# Substitutions in a minibinder against YhcF

The target is YhcF, a GntR-family DNA-binding transcriptional regulator from Bacillales.

Target sequence: MGIDFKPDKPIYQQIMDLISSEIIRGKRCPGDRLTSVRDYAVEIGVNANTIQRVYQELERIGIVESRRGQGTFITENHNRLHQLREEMKQQYIQSFVSDMQSLGFSLREMIEGIHQYTKKGDDDDQA

Starting binder sequence: MKELTKKEFYAAQTRVFKDTKEAAKELGVSDEEYLELERPFYQKFAEAIQNEEFTQDFVDEMFKKLLAEIKKAA

Modelled complex:
């Protein structure tokens, strides 16, 4: 069973976002061992080279650490994980604003739309 | 009950895990065993952050309870 990837983002970046989300939400903890590249590639339904790239990038940005002969582990650096949480929030906000501006919406319209979404999310099934 | 800013809460969390890891080392608890003891507390801090429940009472409780687990393991 695979993940439903969106076409507007590189697959490796979507997988990085998935793993990062699991870490900051506490589903993956400091010092936890990640699934092997091969096994995770099967689990996700992607080429092993894609997972290898994901793990290498996560290591480059300090979220995981490779330990020779033992695998890849989530960093024990809690400060870095706080930074990760803030960086992810900013990345998603920036992407949302950029997309909305490309459609011609103002920041004011975005803020009002978010406000209305929280109210209408309580009403119906979003019909 | 004493409320903390987000910055203060993050700093307090970091200090809790830093100080308890040091205590574990002084008591002869291995790094591997400490990480297993830390795991549920990291998850509780993550939940508190998600709910924006930034209180000193929570921090103090986590420190006291994790330290107690370390002492049991020693």
């Amino acid at each position: 069973m695979g993940i439903d990837f969106k076409p507007d983002k590189p697959i490796y970046q979507q997988i990085m976002d998935l793993i990062s989300s699991e870490i900051i939400r506490g589903k993956r903890c400091p010092g936890d061992r990640l699934t092997s590249v091969r096994d995770y590639a099967v689990e996700i339904g992607v080429n092993a080279n894609t997972i290898q790239r994901v793990y290498q990038e996560l290591e480059r940005i300090g979220i995981v650490e490779s330990r020779r002969g033992q695998g890849t582990f989530i960093t024990e650096n809690h400060n870095r994980l706080h930074q990760l949480r803030e960086e992810m929030k900013q990345q998603y906000i920036q992407s949302f604003v950029s997309d909305m501006q490309s459609l011609g919406f103002s920041l004011r319209e975005m803020i009002e739309g978010i406000h209305q979404y929280t109210k209408k999310g309580d009403d119906d099934d979003q019909a | 009950m004493k409320e903390l800013t987000k910055k203060e809460f993050y700093a307090a969390q970091t200090r809790v895990f830093k100080d308890t890891k040091e205590a574990a080392k002084e008591l002869g608890v291995s790094d591997e065993e400490y990480l297993e003891l830390e795991r549920p507390f990291y998850q509780k801090f993550a939940e508190a952050i998600q709910n924006e429940e930034f209180t000193q009472d929570f921090v103090d409780e986590m420190f006291k309870k994790l330290l107690a687990e370390i002492k049991k393991a020693a």

All structures and binding effects described here are computed estimates that await experimental confirmation.

1. With T14S and Y42V, the variant is predicted to bind far less well than the starting design, which remains the working design. Originally, binder Thr14 hydrogen-bonds to target Asn79, while binder Tyr42 lies against target Gly26, Cys29, Pro30, His78 and Leu81 and hydrogen-bonds to the Ile23 backbone. The variant cannot be placed reliably. Valine is probably too short to cover this patch, although Ser14 may also contribute.

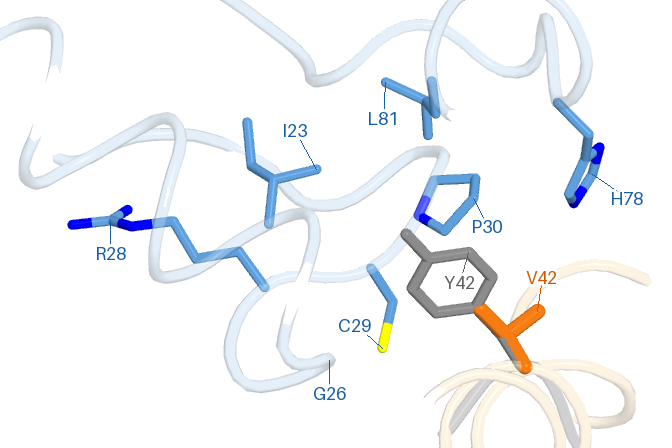
Y42V laid onto the earlier pose, with the old side chain gray, the new one orange and target residues, including Ile23, Cys29, Pro30 and His78, blue. These views use one predicted model apiece and draw its polar contacts as dashes; the text counts only contacts that most of the models share.

2. The binder is altered by D31H and E38M, and its predicted grip tightens. Binder Asp31 has no steady partner, whereas His31 rests against target Glu76 and hydrogen-bonds to it. Binder Met38 gives up the glutamate's hydrogen bond to target His78 and only grazes that residue. Removing acidic side chains near target Glu76 plausibly outweighs the losses, which include binder Tyr42's backbone bond. Both substitutions enter the working design.

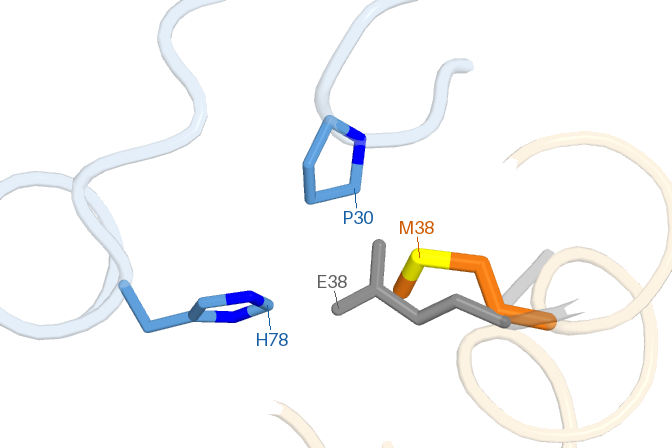
E38M with target Pro30 and His78.

3. For Y42F and Q43F, the predicted consequence is much weaker binding, and neither is kept. In the working design, binder Tyr42 covers the patch around target Pro30, and binder Gln43 hydrogen-bonds to the backbone of target Gly26. The variant has no dependable pose. Phenylalanine side chains cannot form conventional hydrogen bonds, which suggests that a polar group matters at one or both positions.

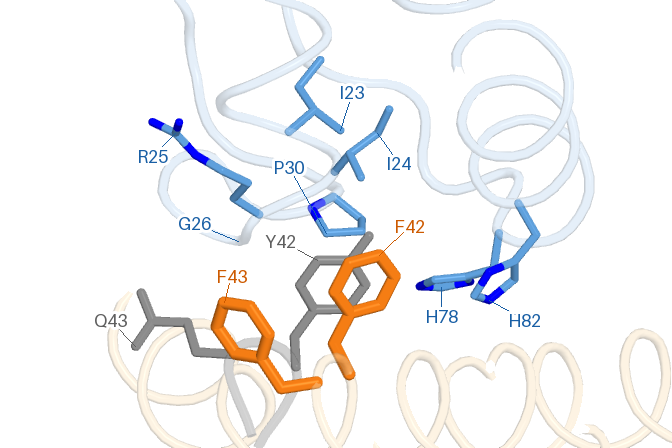
Y42F and Q43F with target residues including Ile23, Gly26, Pro30 and His78.

4. Modelling of Q13E, T14V and Q50R gives severely impaired binding, so the working design stands. Beforehand, binder Gln13 and Thr14 hydrogen-bond to target His82 and Asn79, respectively, and binder Gln50 brushes target Arg85. The new arrangement is uncertain, but valine lacks threonine's hydroxyl, and binder Arg50 may be repelled by target Arg85.

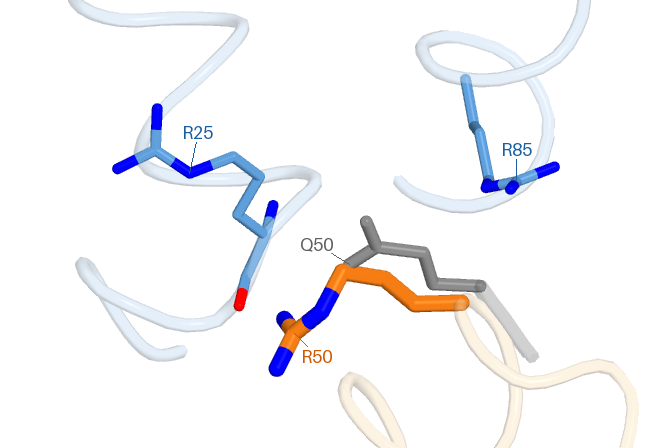
Q50R laid onto the earlier pose, with target Arg25 and Arg85.

5. If Y10D, H31E and M38A are introduced, the working design remains by far the better predicted binder. Its Tyr10 lies against target His82 and Glu86 and hydrogen-bonds to the latter, while its His31 bonds to target Glu76. No reliable complex emerges for the variant. Both new carboxylates would face target glutamates, making repulsion a reasonable explanation, while binder Ala38 replaces a methionine that makes only marginal contact.

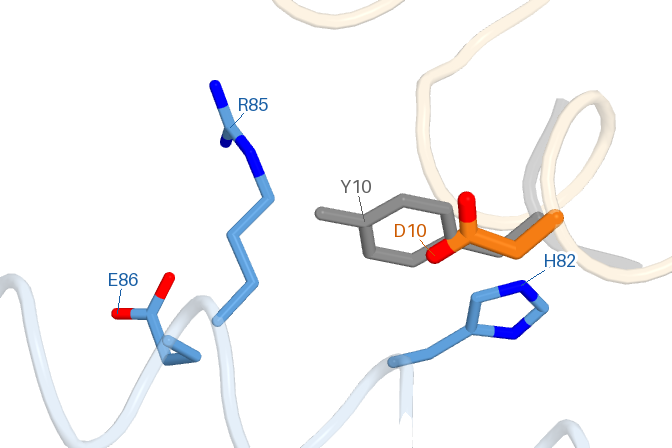
Y10D with target His82, Arg85 and Glu86.

6. The binder receives Y10K and F17L, and its modelled hold loosens sharply. The substitutions remove the rings that binder Tyr10 and Phe17 set against target His82 and His78, respectively. The variant's contacts cannot be assigned with confidence, but lysine and leucine may be poor replacements for flat surfaces against histidines. Neither is carried forward.

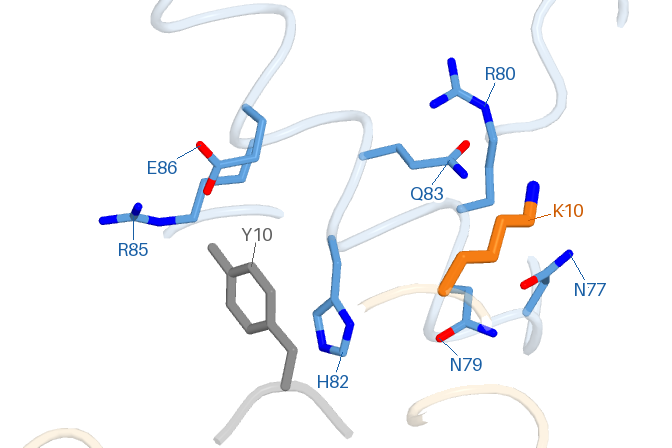
Y10K laid onto the earlier pose, with target residues including His82, Arg85 and Glu86.

7. For E3K, Q13E and D57E, the computed result is weaker binding, and the set is dropped. Binder positions 3 and 57 have no steady target contact before or after, and Glu13 preserves the hydrogen bond to target His82. Elsewhere, binder Thr20 gains a bond to target Glu76, but binder Tyr10 and Thr14 lose theirs to target Glu86 and Asn79. These indirect losses may account for the decline.

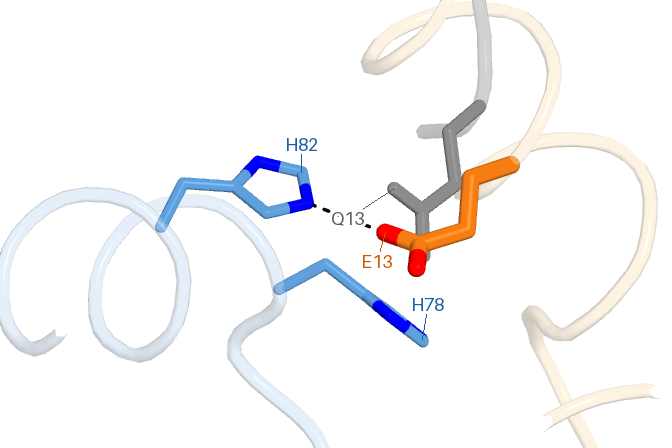
Q13E with target His78 and His82.

8. The model's result for H31D and M38K is impaired binding, leaving the working design unchanged. Binder Lys38 does more than the methionine, touching target Cys29, hydrogen-bonding to the Pro30 backbone and forming a salt bridge with Glu76. However, binder Asp31 loses the histidine's contact with target Glu76, and binder Gln43 loses its bond to target Gly26. The new salt bridge apparently does not compensate.

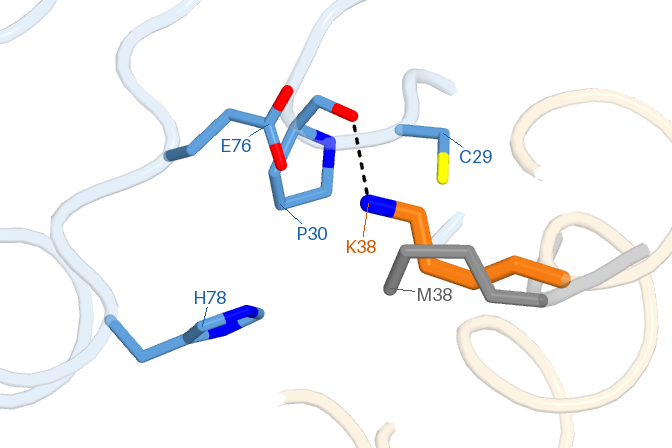
M38K with target Cys29, Pro30, Glu76 and His78.

9. If Q13D, L35K and Q50E are made, the variant is expected to outperform the working design, and it takes over that role. Binder Asp13 retains the hydrogen bond to target His82 and adds packing. Binder Lys35 touches target Gly31, as leucine does, but also bonds to its backbone, despite the like charge of target Arg67 nearby. Binder Glu50 exchanges a glancing contact with target Arg85 for a salt bridge with Arg25. In addition, binder Tyr10 and Tyr42 regain hydrogen bonds to target Arg85 and Ile23, so the benefit may have several sources.

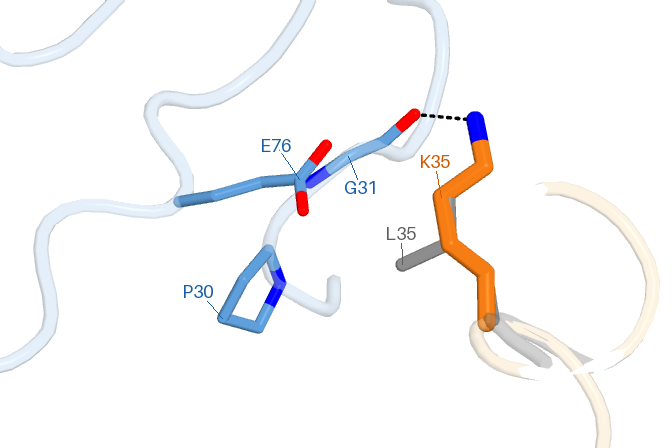
L35K with target Pro30, Gly31 and Glu76.

10. The binder is altered by Y42L and A46T, and its predicted grip is greatly loosened. No trustworthy pose results. Leucine can supply neither binder Tyr42's ring nor its bond to the target Ile23 backbone, and threonine may crowd the spot where binder Ala46 meets target Arg25. Both substitutions are discarded.

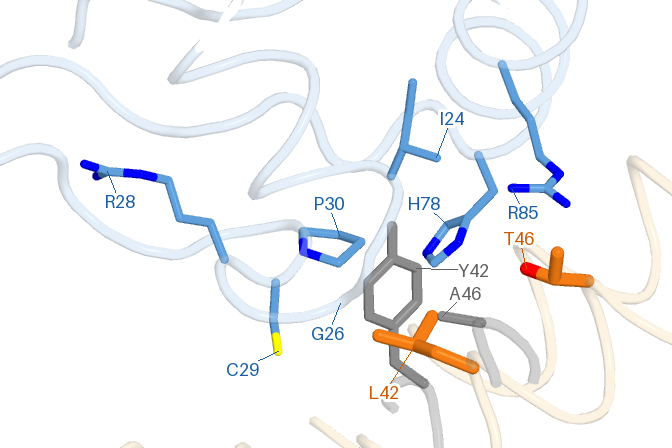
Y42L and A46T with target residues including Gly26, Cys29, Pro30, His78 and Arg85.

11. With M38Q and Q43L, computed binding worsens markedly, and the working design is retained. At this stage binder Met38 rests on target Pro30, and binder Gln43 bonds to the target Gly26 backbone. The variant's placement is unresolved, but the pair puts a polar group at a nonpolar contact and removes a hydrogen-bonding amide, either of which could be costly.

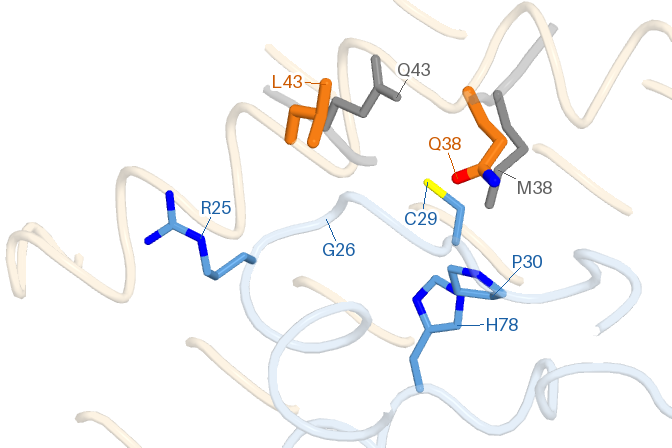
Q43L and M38Q with target residues including Gly26, Cys29 and Pro30.

12. Modelling of K6Q and K35Y gives much poorer binding, and neither is adopted. Binder Lys6 forms a salt bridge with target Glu86, though close to the positive Arg85 and Lys89, and binder Lys35 bonds to the target Gly31 backbone. The variant has no well-defined pose, but the result suggests that the lysines' favorable contacts together outweigh their nearby like charges.

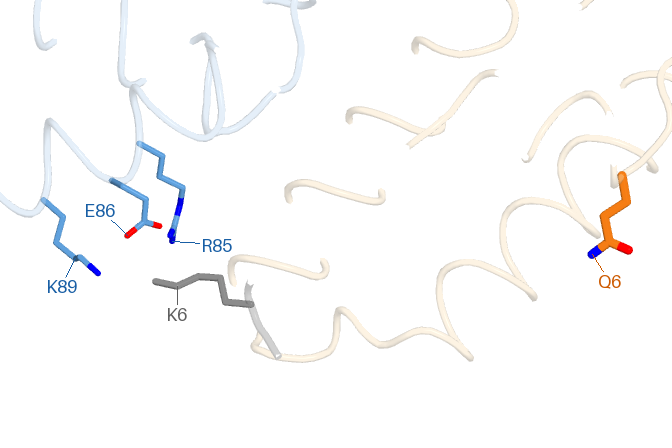
K6Q laid onto the earlier pose, with target Arg85, Glu86 and Lys89.

13. If K35Y and R39K go ahead, predicted binding falls far below that of the working design, which is kept. Binder Arg39 lies on target Cys29 and pairs with Asp32, and lysine preserves its charge but not its broad guanidinium group. The new contacts are uncertain. K35Y also appears in the previous variant, hinting that a bulky ring fits poorly at target Gly31, although it is not tested alone.

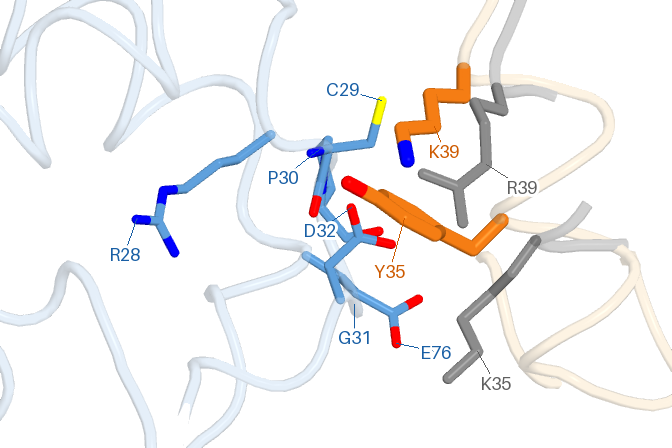
K35Y and R39K laid onto the earlier pose, with target residues including Cys29, Gly31 and Asp32.

14. The binder receives Y10H and E50Y, and its computed hold weakens greatly. Binder His10 keeps the packing against target His82 and Glu86 and the backbone hydrogen bond to His82, but loses the tyrosine's bonds to target Arg85 and Glu86. Binder Tyr50 forfeits the salt bridge with target Arg25 and merely skims Arg85. The lost polar contacts are the likely cause, and the variant is set aside.

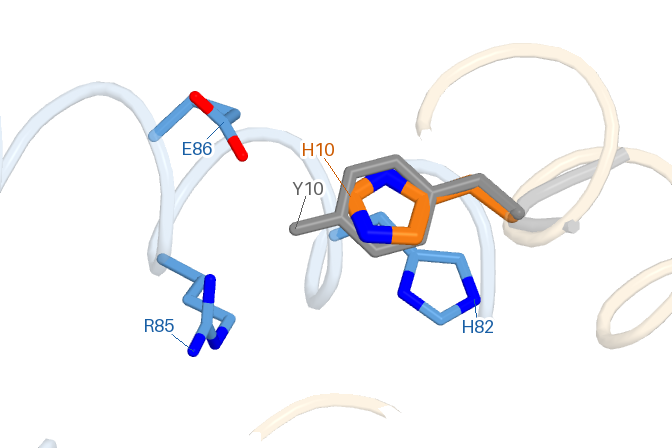
Y10H with target His82, Arg85 and Glu86.

15. For Y10N and Q43V, the predicted consequence is a large loss of binding, so neither is kept. Binder Asn10 bonds to target Asn79 in place of the tyrosine's partners, and binder Val43 loses the bond to target Gly26, scarcely reaching it. Binder Lys6 also parts from target Glu86, while binder Glu3 pairs with target Lys89, suggesting that the first helix shifts.

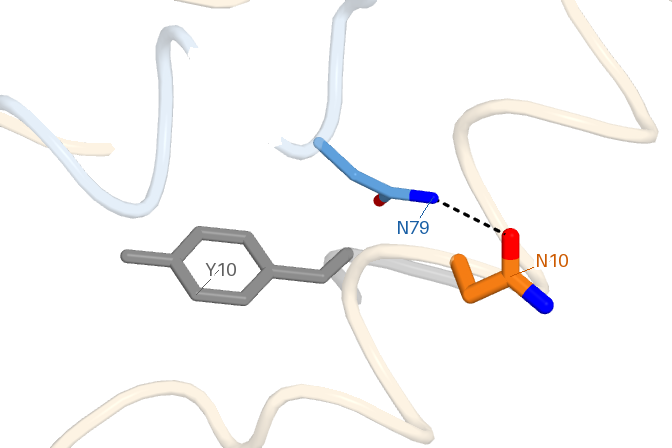
Y10N with target Asn79, the old binder laid onto the new pose.

16. The model's result for E3K and K18D is improved binding, and both join the working design. Binder position 3 lies in a loop and position 18 in the first helix. Neither has a steady target partner before or after, so the contacts do not explain the gain.

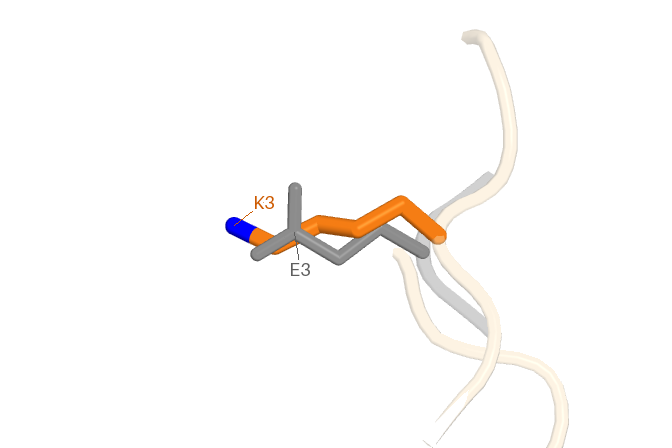
E3K, with no target residue close enough to be drawn.

The best design overall carries E3K, Q13D, K18D, D31H, L35K, E38M and Q50E. It is predicted to bind far better than the starting design, and its interface is modelled with confidence.

Final binder sequence: MKKLTKKEFYAADTRVFDDTKEAAKELGVSHEEYKELMRPFYQKFAEAIENEEFTQDFVDEMFKKLLAEIKKAA

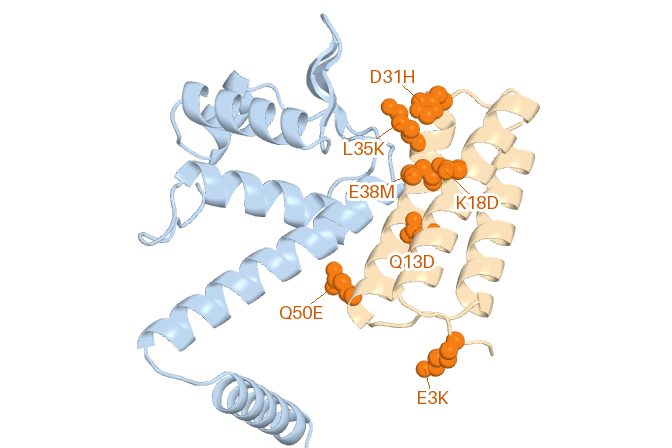
The final complex, with the target pale blue, the binder pale orange and side chains that differ from the start as orange spheres.

Against this target, the predictions favor tyrosines that both pack and hydrogen-bond: binder Tyr10 at target His82, Arg85 and Glu86, and binder Tyr42 at target Gly26, Cys29, Pro30, His78 and the Ile23 backbone. Binder Gln43 supplies an amide for the target Gly26 backbone. Every variant replacing one of these residues fares far worse in the model, though always alongside another substitution.

Around them, the favored design matches charges, with binder Lys6, Lys21, Arg39 and Glu50 facing target Glu86, Glu76, Asp32 and Arg25, respectively. Binder Asp13, His31 and Lys35 provide hydrogen bonds to target His82, Glu76 and Gly31, while nonpolar binder Phe17, Met38, Ala46 and Ile49 cover target His78, Pro30, Arg25 and Arg85. The predictions argue against shrinking either tyrosine, making binder position 43 hydrophobic, putting a bulky ring at position 35, or placing acids at positions 10 and 31 opposite the target's glutamates.